The target is UPF0301 protein C4519_20750 from Desulfobacterales.

Target sequence: MMDEATSYLKGHFLMAMPALMDPNFRKSVTCISEHTGEGAVGIVLNQVHDGLNAAMVFDELGIACGRPAETIPIHIGGPVHSNQLFVLHGPPLDWGDSLRISENLALSNSREILEAIALMQGPQAFMISLGCAGWAPGQLEWEVSHNAWLVAPCDLDIIFKVPVENRWEIAIRNLGIDPGQLSDVAGYA

Starting binder sequence: MMTFKEQIREMRRRMEKEWKILKEEYDRLKAELDGDDEEEEKEIVQEIMQKRSEMFKELFAQQ

Here is the predicted structure of the unmutated complex.
Amino acid sequence: MMDEATSYLKGHFLMAMPALMDPNFRKSVTCISEHTGEGAVGIVLNQVHDGLNAAMVFDELGIACGRPAETIPIHIGGPVHSNQLFVLHGPPLDWGDSLRISENLALSNSREILEAIALMQGPQAFMISLGCAGWAPGQLEWEVSHNAWLVAPCDLDIIFKVPVENRWEIAIRNLGIDPGQLSDVAGYA
Amino acid sequence: MMTFKEQIREMRRRMEKEWKILKEEYDRLKAELDGDDEEEEKEIVQEIMQKRSEMFKELFAQQ
């Protein structure tokens, strides 16, 4: 049960339980960027587009680029609005149409932040994604109450420093849980 | 291009109808259980989660 006023999960990670068979979320880590009684929005942190990078995105958008953007990956942020770009980033947090997630984290989807990143005038910590994950009103609350997800506060190192392939395991270990025991725990917990 | 708030509102509208259908299916299946069968309930939950993922993927596949 989640309290209407105090139990929403903005600024938290969802880590998929191993039993979750949904291929869009299998072993995923998702940063919840908004969660109210009207639903939730998140960005999947550990899925990367094969063959797409920020240089290609800047070129397609006509954004002048003054950095080696070929090394900047584009994440698959979720199945919703999959042709829209979102930037999950640290300070500075205000880029026009930005959602503040926590004191040092925001989600933006403006051309302004992309232009700034391309010229090395944007946030130093960022990740760029296509698409987002979404939940209908009441849906995330139902899923959490039925143990589909482990929940933890966001960890900026996981978002910006940990390699994508290690994020799920490290997020779980940070709760003091052995990920191998989750796979073996049918009947244990 | 829609604002971020408008994108979230559109997403919510499209998903709410579909989620209501799945939640009603869960409620029916849950009501058929003999009380305290925790393991059968877990299986129903996993089926609903898989169905909602397939449904949402299809709902937004045409973007």

All structures and outcomes described here are computed predictions, not measurements.

## Design 1: Trp19Phe/Ser53Val

Trp19, on the binder's first helix, rests against target Ala136, Gln139 and Trp142. Ser53, on the second, hydrogen-bonds to target Asp22 and Asn24. With both mutated, the modelled interface deteriorates.

Phe19 keeps the tryptophan's partners and adds target Gly138, while Val53 touches target Asp22 and Phe25 without the serine's hydrogen bonds. This design alone cannot separate their effects.

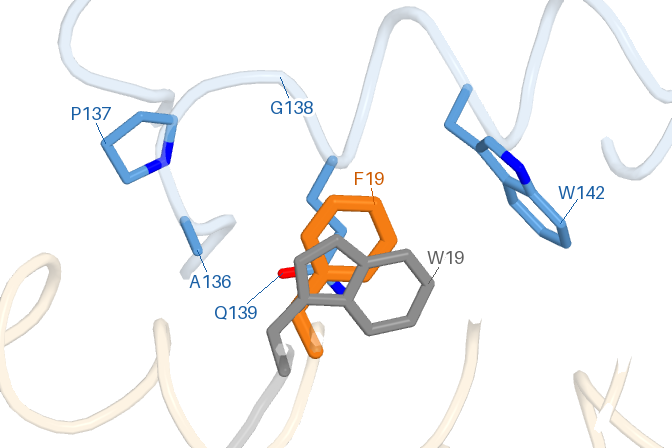
Trp19Phe, with the old side chain gray, the new one orange and target residues, including Ala136, Gln139 and Trp142, blue. Dashes in these pictures mark polar contacts in a single prediction; the discussion ignores those that don't recur across predictions.

## Design 2: Trp19Phe

Here only Trp19 changes, in its site against target Ala136, Gln139 and Trp142. The design ranks lower than the starting binder, which remains the parent sequence.

Phenylalanine again reaches those residues and Gly138, so the list of partners does not explain the loss. The larger indole ring probably covers this surface more fully.

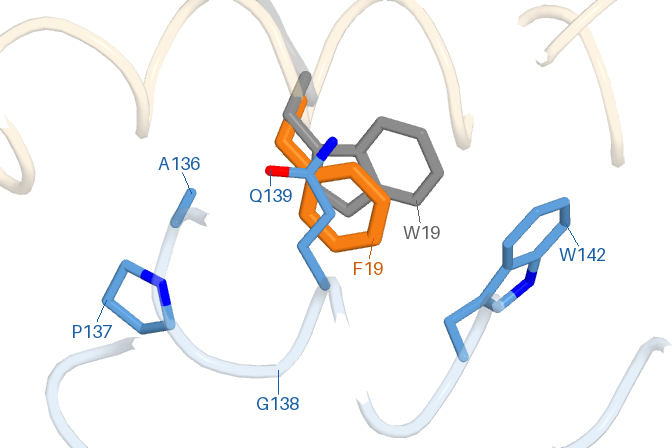
Trp19Phe beside target Ala136, Gly138, Gln139 and Trp142.

## Design 3: Val45Ala/Gln46Tyr

On the second helix, Val45 contacts target Trp142 and His146, while Gln46 only grazes target Ala19 and Met21. Predicted binding is essentially unchanged, and neither mutation is kept.

Ala45 retains the valine's partners. Tyr46 lies against target Ala19, Leu20 and Ala148 and hydrogen-bonds to the Asn147 backbone. A gain from tyrosine might offset a loss from the smaller alanine, or both may matter little.

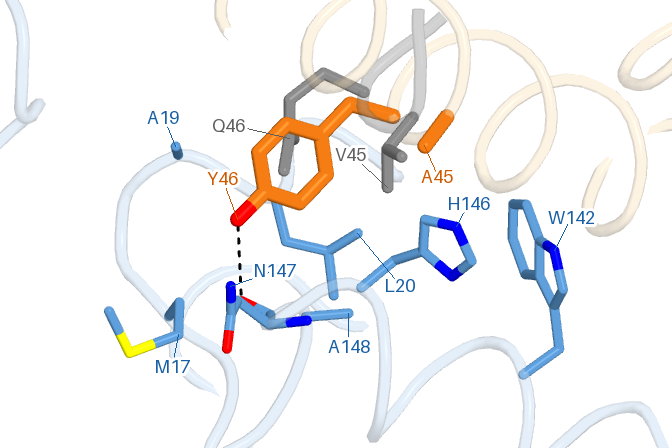
Val45Ala/Gln46Tyr with target Ala19, Leu20, Trp142, His146, Asn147 and Ala148.

## Design 4: Ser53Val/Phe56Asp

Ser53 hydrogen-bonds to target Asp22 and Asn24, and Phe56, a turn further along the second helix, leans on target Gln139. The modelled interface improves, and this design becomes the parent sequence.

Val53 stays against target Asp22, and Asp56 meets target Pro79. Nearby, binder Arg52 trades its salt bridge to Asp22 for contact with target Trp135 and a hydrogen bond to the Gly134 backbone. The helix may sit better, although the same Arg52 shift occurs in the unfavorable Design 1. Neither mutation can be credited alone.

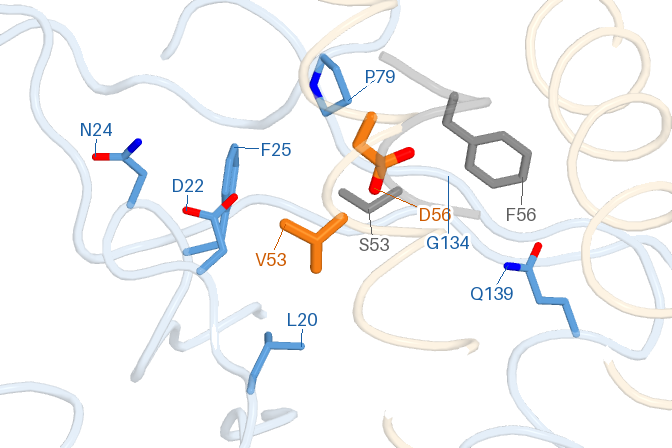
Ser53Val/Phe56Asp with target Asp22, Asn24, Pro79 and Gln139.

## Design 5: Glu10Arg

This mutation reverses the charge of first-helix Glu10, which touches target His81. The design ranks about level with the parent sequence and is set aside.

Arg10 finds no lasting partner, and binder Phe60 and Gln63 lose touch with target Ile76 and Ser82, respectively. These contacts appear to contribute little.

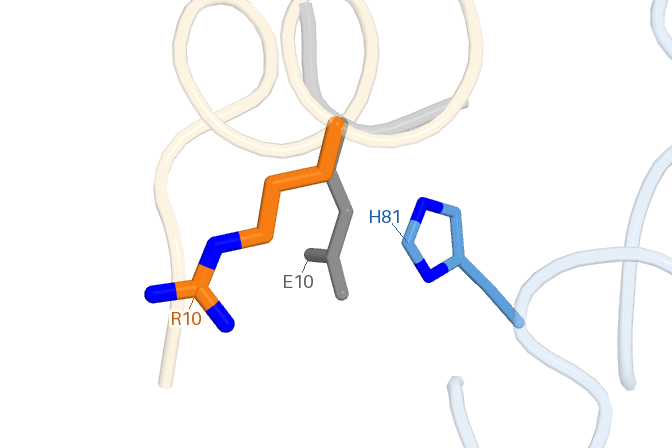
Glu10Arg near target His81.

## Design 6: Gln50Lys

Gln50, on the second helix, only brushes target Leu20 and Met21. Lysine here is computed to be neutral, so the parent sequence stands.

Lys50 contacts target Asp22 but forms no salt bridge. Binder Met49 gains target Leu20 and Phe25 while binder Val53 leaves Asp22, suggesting that contacts are redistributed without net benefit.

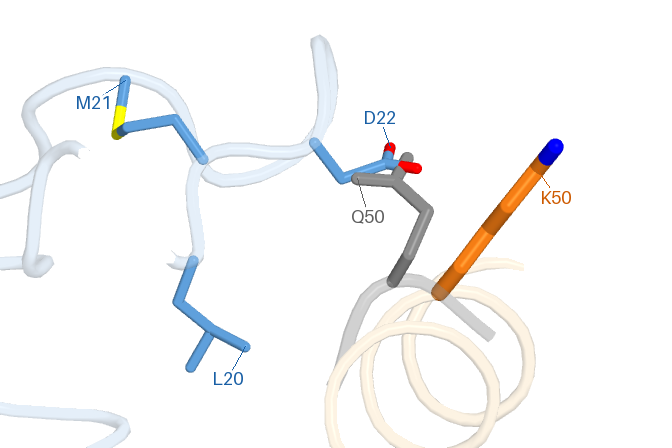
Gln50Lys beside target Leu20, Met21 and Asp22.

## Design 7: Arg12Tyr

First-helix Arg12 forms a salt bridge with target Glu38, hydrogen-bonds to its backbone and also touches target Pro137. The mutation is predicted to strengthen binding and joins Ser53Val/Phe56Asp in the parent sequence.

Tyr12 lies along target Glu38, Gly39 and Ala40 and hydrogen-bonds to Glu34. A flat ring plausibly suits the backbone left accessible by small glycine and alanine residues, while its hydroxyl can reach a carboxylate. Binder Thr3 and the Lys5 backbone also gain hydrogen bonds to target Asp97, as binder Gln7 and Glu10 release target His81.

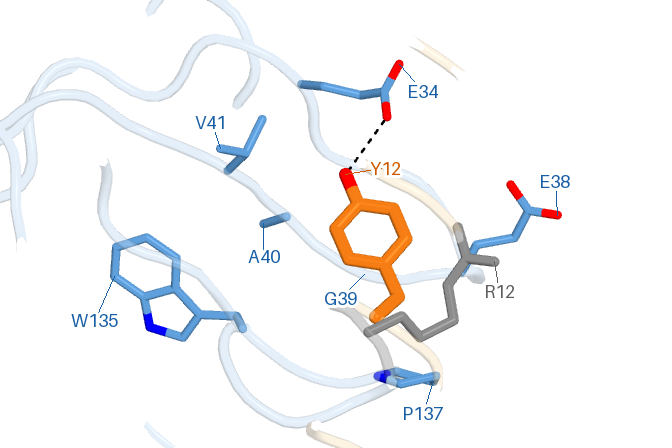
Arg12Tyr with target Glu34, Glu38, Gly39, Ala40 and Pro137.

## Design 8: Lys42Met/Gln50Lys

On the second helix, Lys42 rests on target Tyr188, and Gln50 now skims target Asp22. The ranking hardly moves, and the mutations are dropped.

Met42 has only marginal contact with target Leu20 and Tyr188, as does Lys50 with Asp22. Both positions seem peripheral.

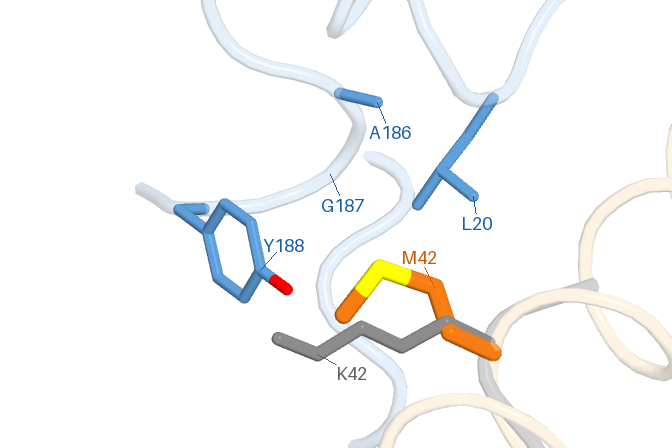
Lys42Met near target Leu20 and Tyr188.

## Design 9: Arg9His/Trp19Ser

On the first helix, Arg9 makes a salt bridge to target Glu38, and Trp19 covers target Ala136, Gln139 and Trp142. Predicted binding is reduced, so the parent sequence is retained.

His9 hydrogen-bonds to target Glu34 and Glu38, but Ser19 scarcely reaches Ala136 and Gln139 and loses Trp142. Given Design 2, removing the large ring is the likelier cause, though the lost salt bridge may contribute.

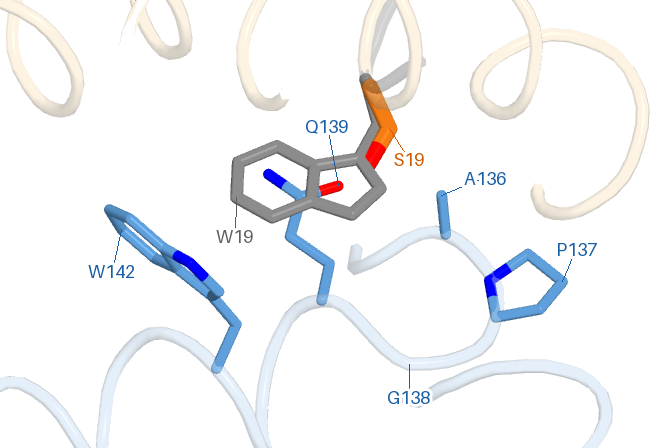
Trp19Ser beside target Ala136, Gln139 and Trp142.

## Design 10: Met15Leu

Met15, midway along the first helix, nestles against target Gly134, Trp135 and Ala136. Leucine leaves predicted binding about the same and is not adopted.

Leu15 holds the same partners, suggesting that either medium-sized hydrophobic side chain fits. Binder Ile8 gains target Leu99, while the hydrogen bonds from binder Thr3 and Lys5 to target Asp97 disappear.

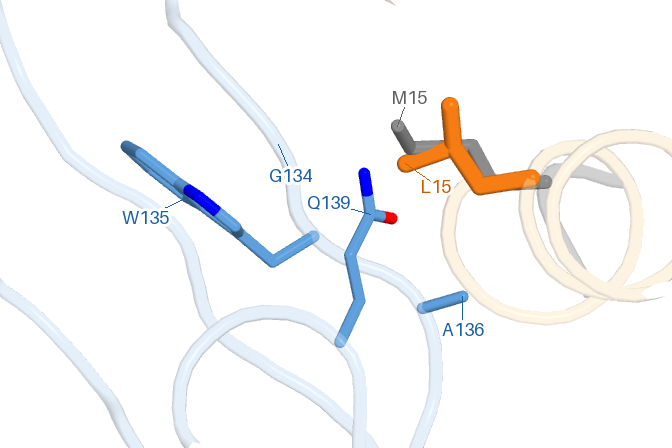
Met15Leu against target Gly134, Trp135 and Ala136.

## Design 11: Glu38Pro

The binder's own Glu38, on the second helix, has no persistent contact with the target. The design ranks alongside the parent sequence, which stays in place.

Pro38 also stays clear of the target. Proline often disrupts helices, but is probably tolerated here because it lies near the start of one.

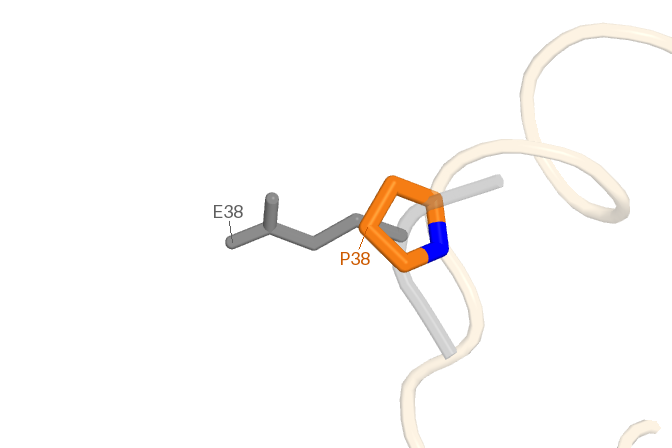
Glu38Pro on the binder, with no target residue close enough to show.

## Design 12: Met15Leu/Gln46Asn

Met15 contacts target Gly134, Trp135 and Ala136, whereas Gln46 lightly touches target Ala19 and Leu20. The pair is computed to make no appreciable difference and is not carried forward.

Leu15 again preserves the methionine's contacts, and Asn46 just reaches Ala19. Binder Asp56 and Phe60 pick up target Pro79 and His81, respectively, without evident benefit. Both mutations are conservative, which may explain the tie.

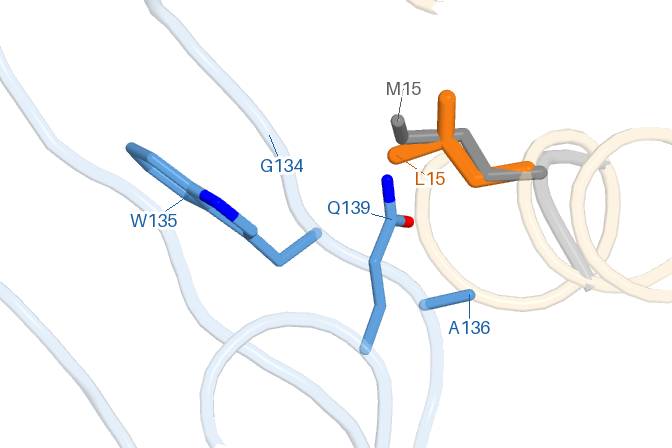
Met15Leu with target Gly134, Trp135, Ala136 and Gln139.

## Design 13: Tyr12Lys/Lys57Arg

Tyr12 hydrogen-bonds to target Glu34 and covers Glu38 through Ala40, while second-helix Lys57 grazes target Asn24 and Pro79. The combination is computed to be unfavorable and is discarded.

Lys12 forms a salt bridge with target Glu34, and Arg57 with target Asp22. However, position 12 loses Ala40, and binder Thr3 and Lys5 lose their hold around target Asp97 and Leu99. Together with Design 7, this suggests that a ring serves position 12 better than a positive charge, although Lys57Arg may share responsibility.

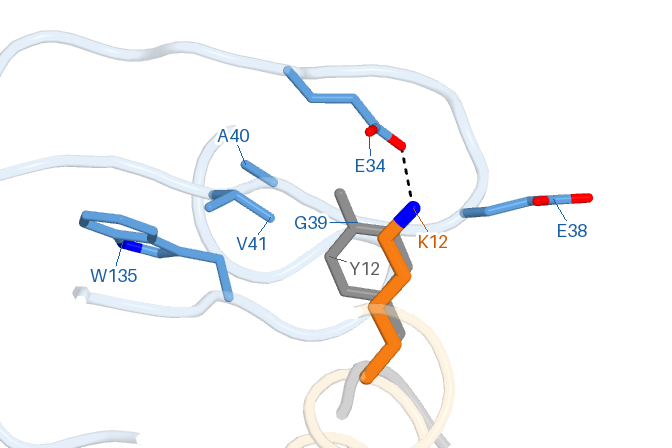
Tyr12Lys with target Glu34, Glu38, Gly39 and Ala40.

## Design 14: Met49His/Arg52Met

On the second helix, Met49 sits against target Glu143, Ala148 and Trp149. Arg52 forms a salt bridge with Glu143 and hydrogen-bonds to the target's Gly134 backbone. Mutating both is predicted to weaken binding, and the parent sequence stands.

His49 makes only glancing contact with target Leu20 and Glu143, and Met52 with target Gln139. Lost hydrophobic packing, lost positive charge or both could account for the result.

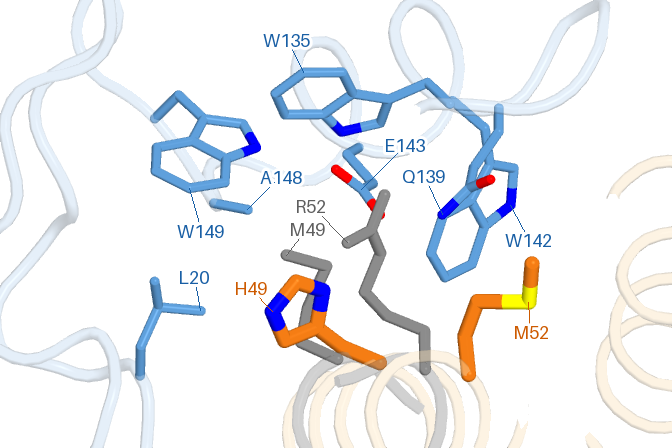
Met49His/Arg52Met with target Gln139, Glu143, Ala148 and Trp149.

## Design 15: Arg52Lys

This mutation keeps the charge of Arg52, which links target Glu143 and the Gly134 backbone. Predicted binding is effectively unchanged, and arginine stays.

Lys52 rests against target Gln139 without the salt bridge or hydrogen bond, and binder Phe60 gains target His81. The arginine's specific bonds thus seem dispensable, so Design 14 more likely reflects the loss of Met49 or of the charge itself.

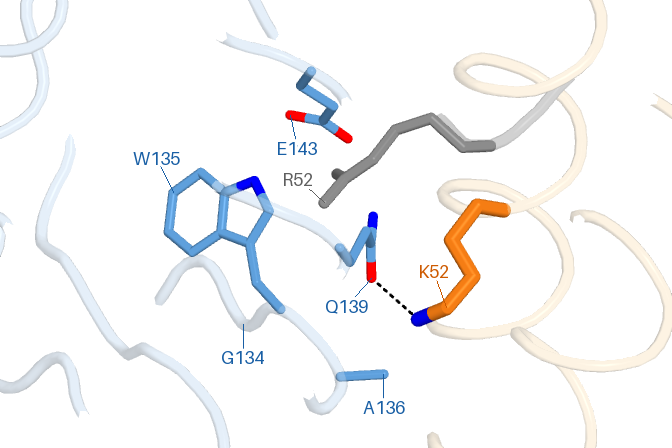
Arg52Lys with target Gly134, Gln139 and Glu143.

## What the predictions favor

The best design overall carries Arg12Tyr/Ser53Val/Phe56Asp. It ranks far higher than the starting binder, and its interface is predicted with confidence.

Final binder sequence: MMTFKEQIREMYRRMEKEWKILKEEYDRLKAELDGDDEEEEKEIVQEIMQKRVEMDKELFAQQ

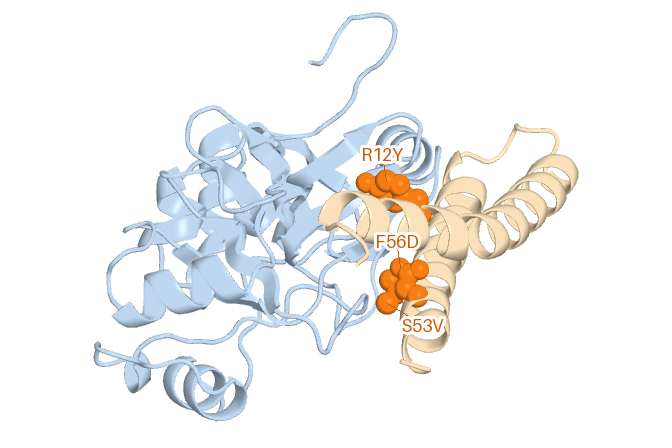
The final complex, with the target pale blue, the binder pale orange and the Arg12Tyr/Ser53Val/Phe56Asp side chains as orange spheres.

On the binder's first helix, the predictions favor tyrosine at 12, reaching target Glu34 and lying along Glu38 through Ala40, and tryptophan at 19, against target Ala136, Gln139 and Trp142. Position 15 accepts methionine or leucine. Binder Phe4, Ile8 and Met11 supply further hydrophobic contacts, and binder Tyr26 and Ile48 flank target Trp142, though these positions are untested.

On the second helix, the predictions favor Val53 and Asp56 as a pair. They also support keeping hydrophobic Met49 together with arginine or lysine at 52.

They argue against shrinking Trp19, exchanging Tyr12 for a flexible positive side chain, or giving up Met49 and the charge at 52 together. The mutations tried at binder positions 10, 38, 42, 46 and 50 bring no predicted gain, and added salt bridges do not by themselves ensure a better modelled interface.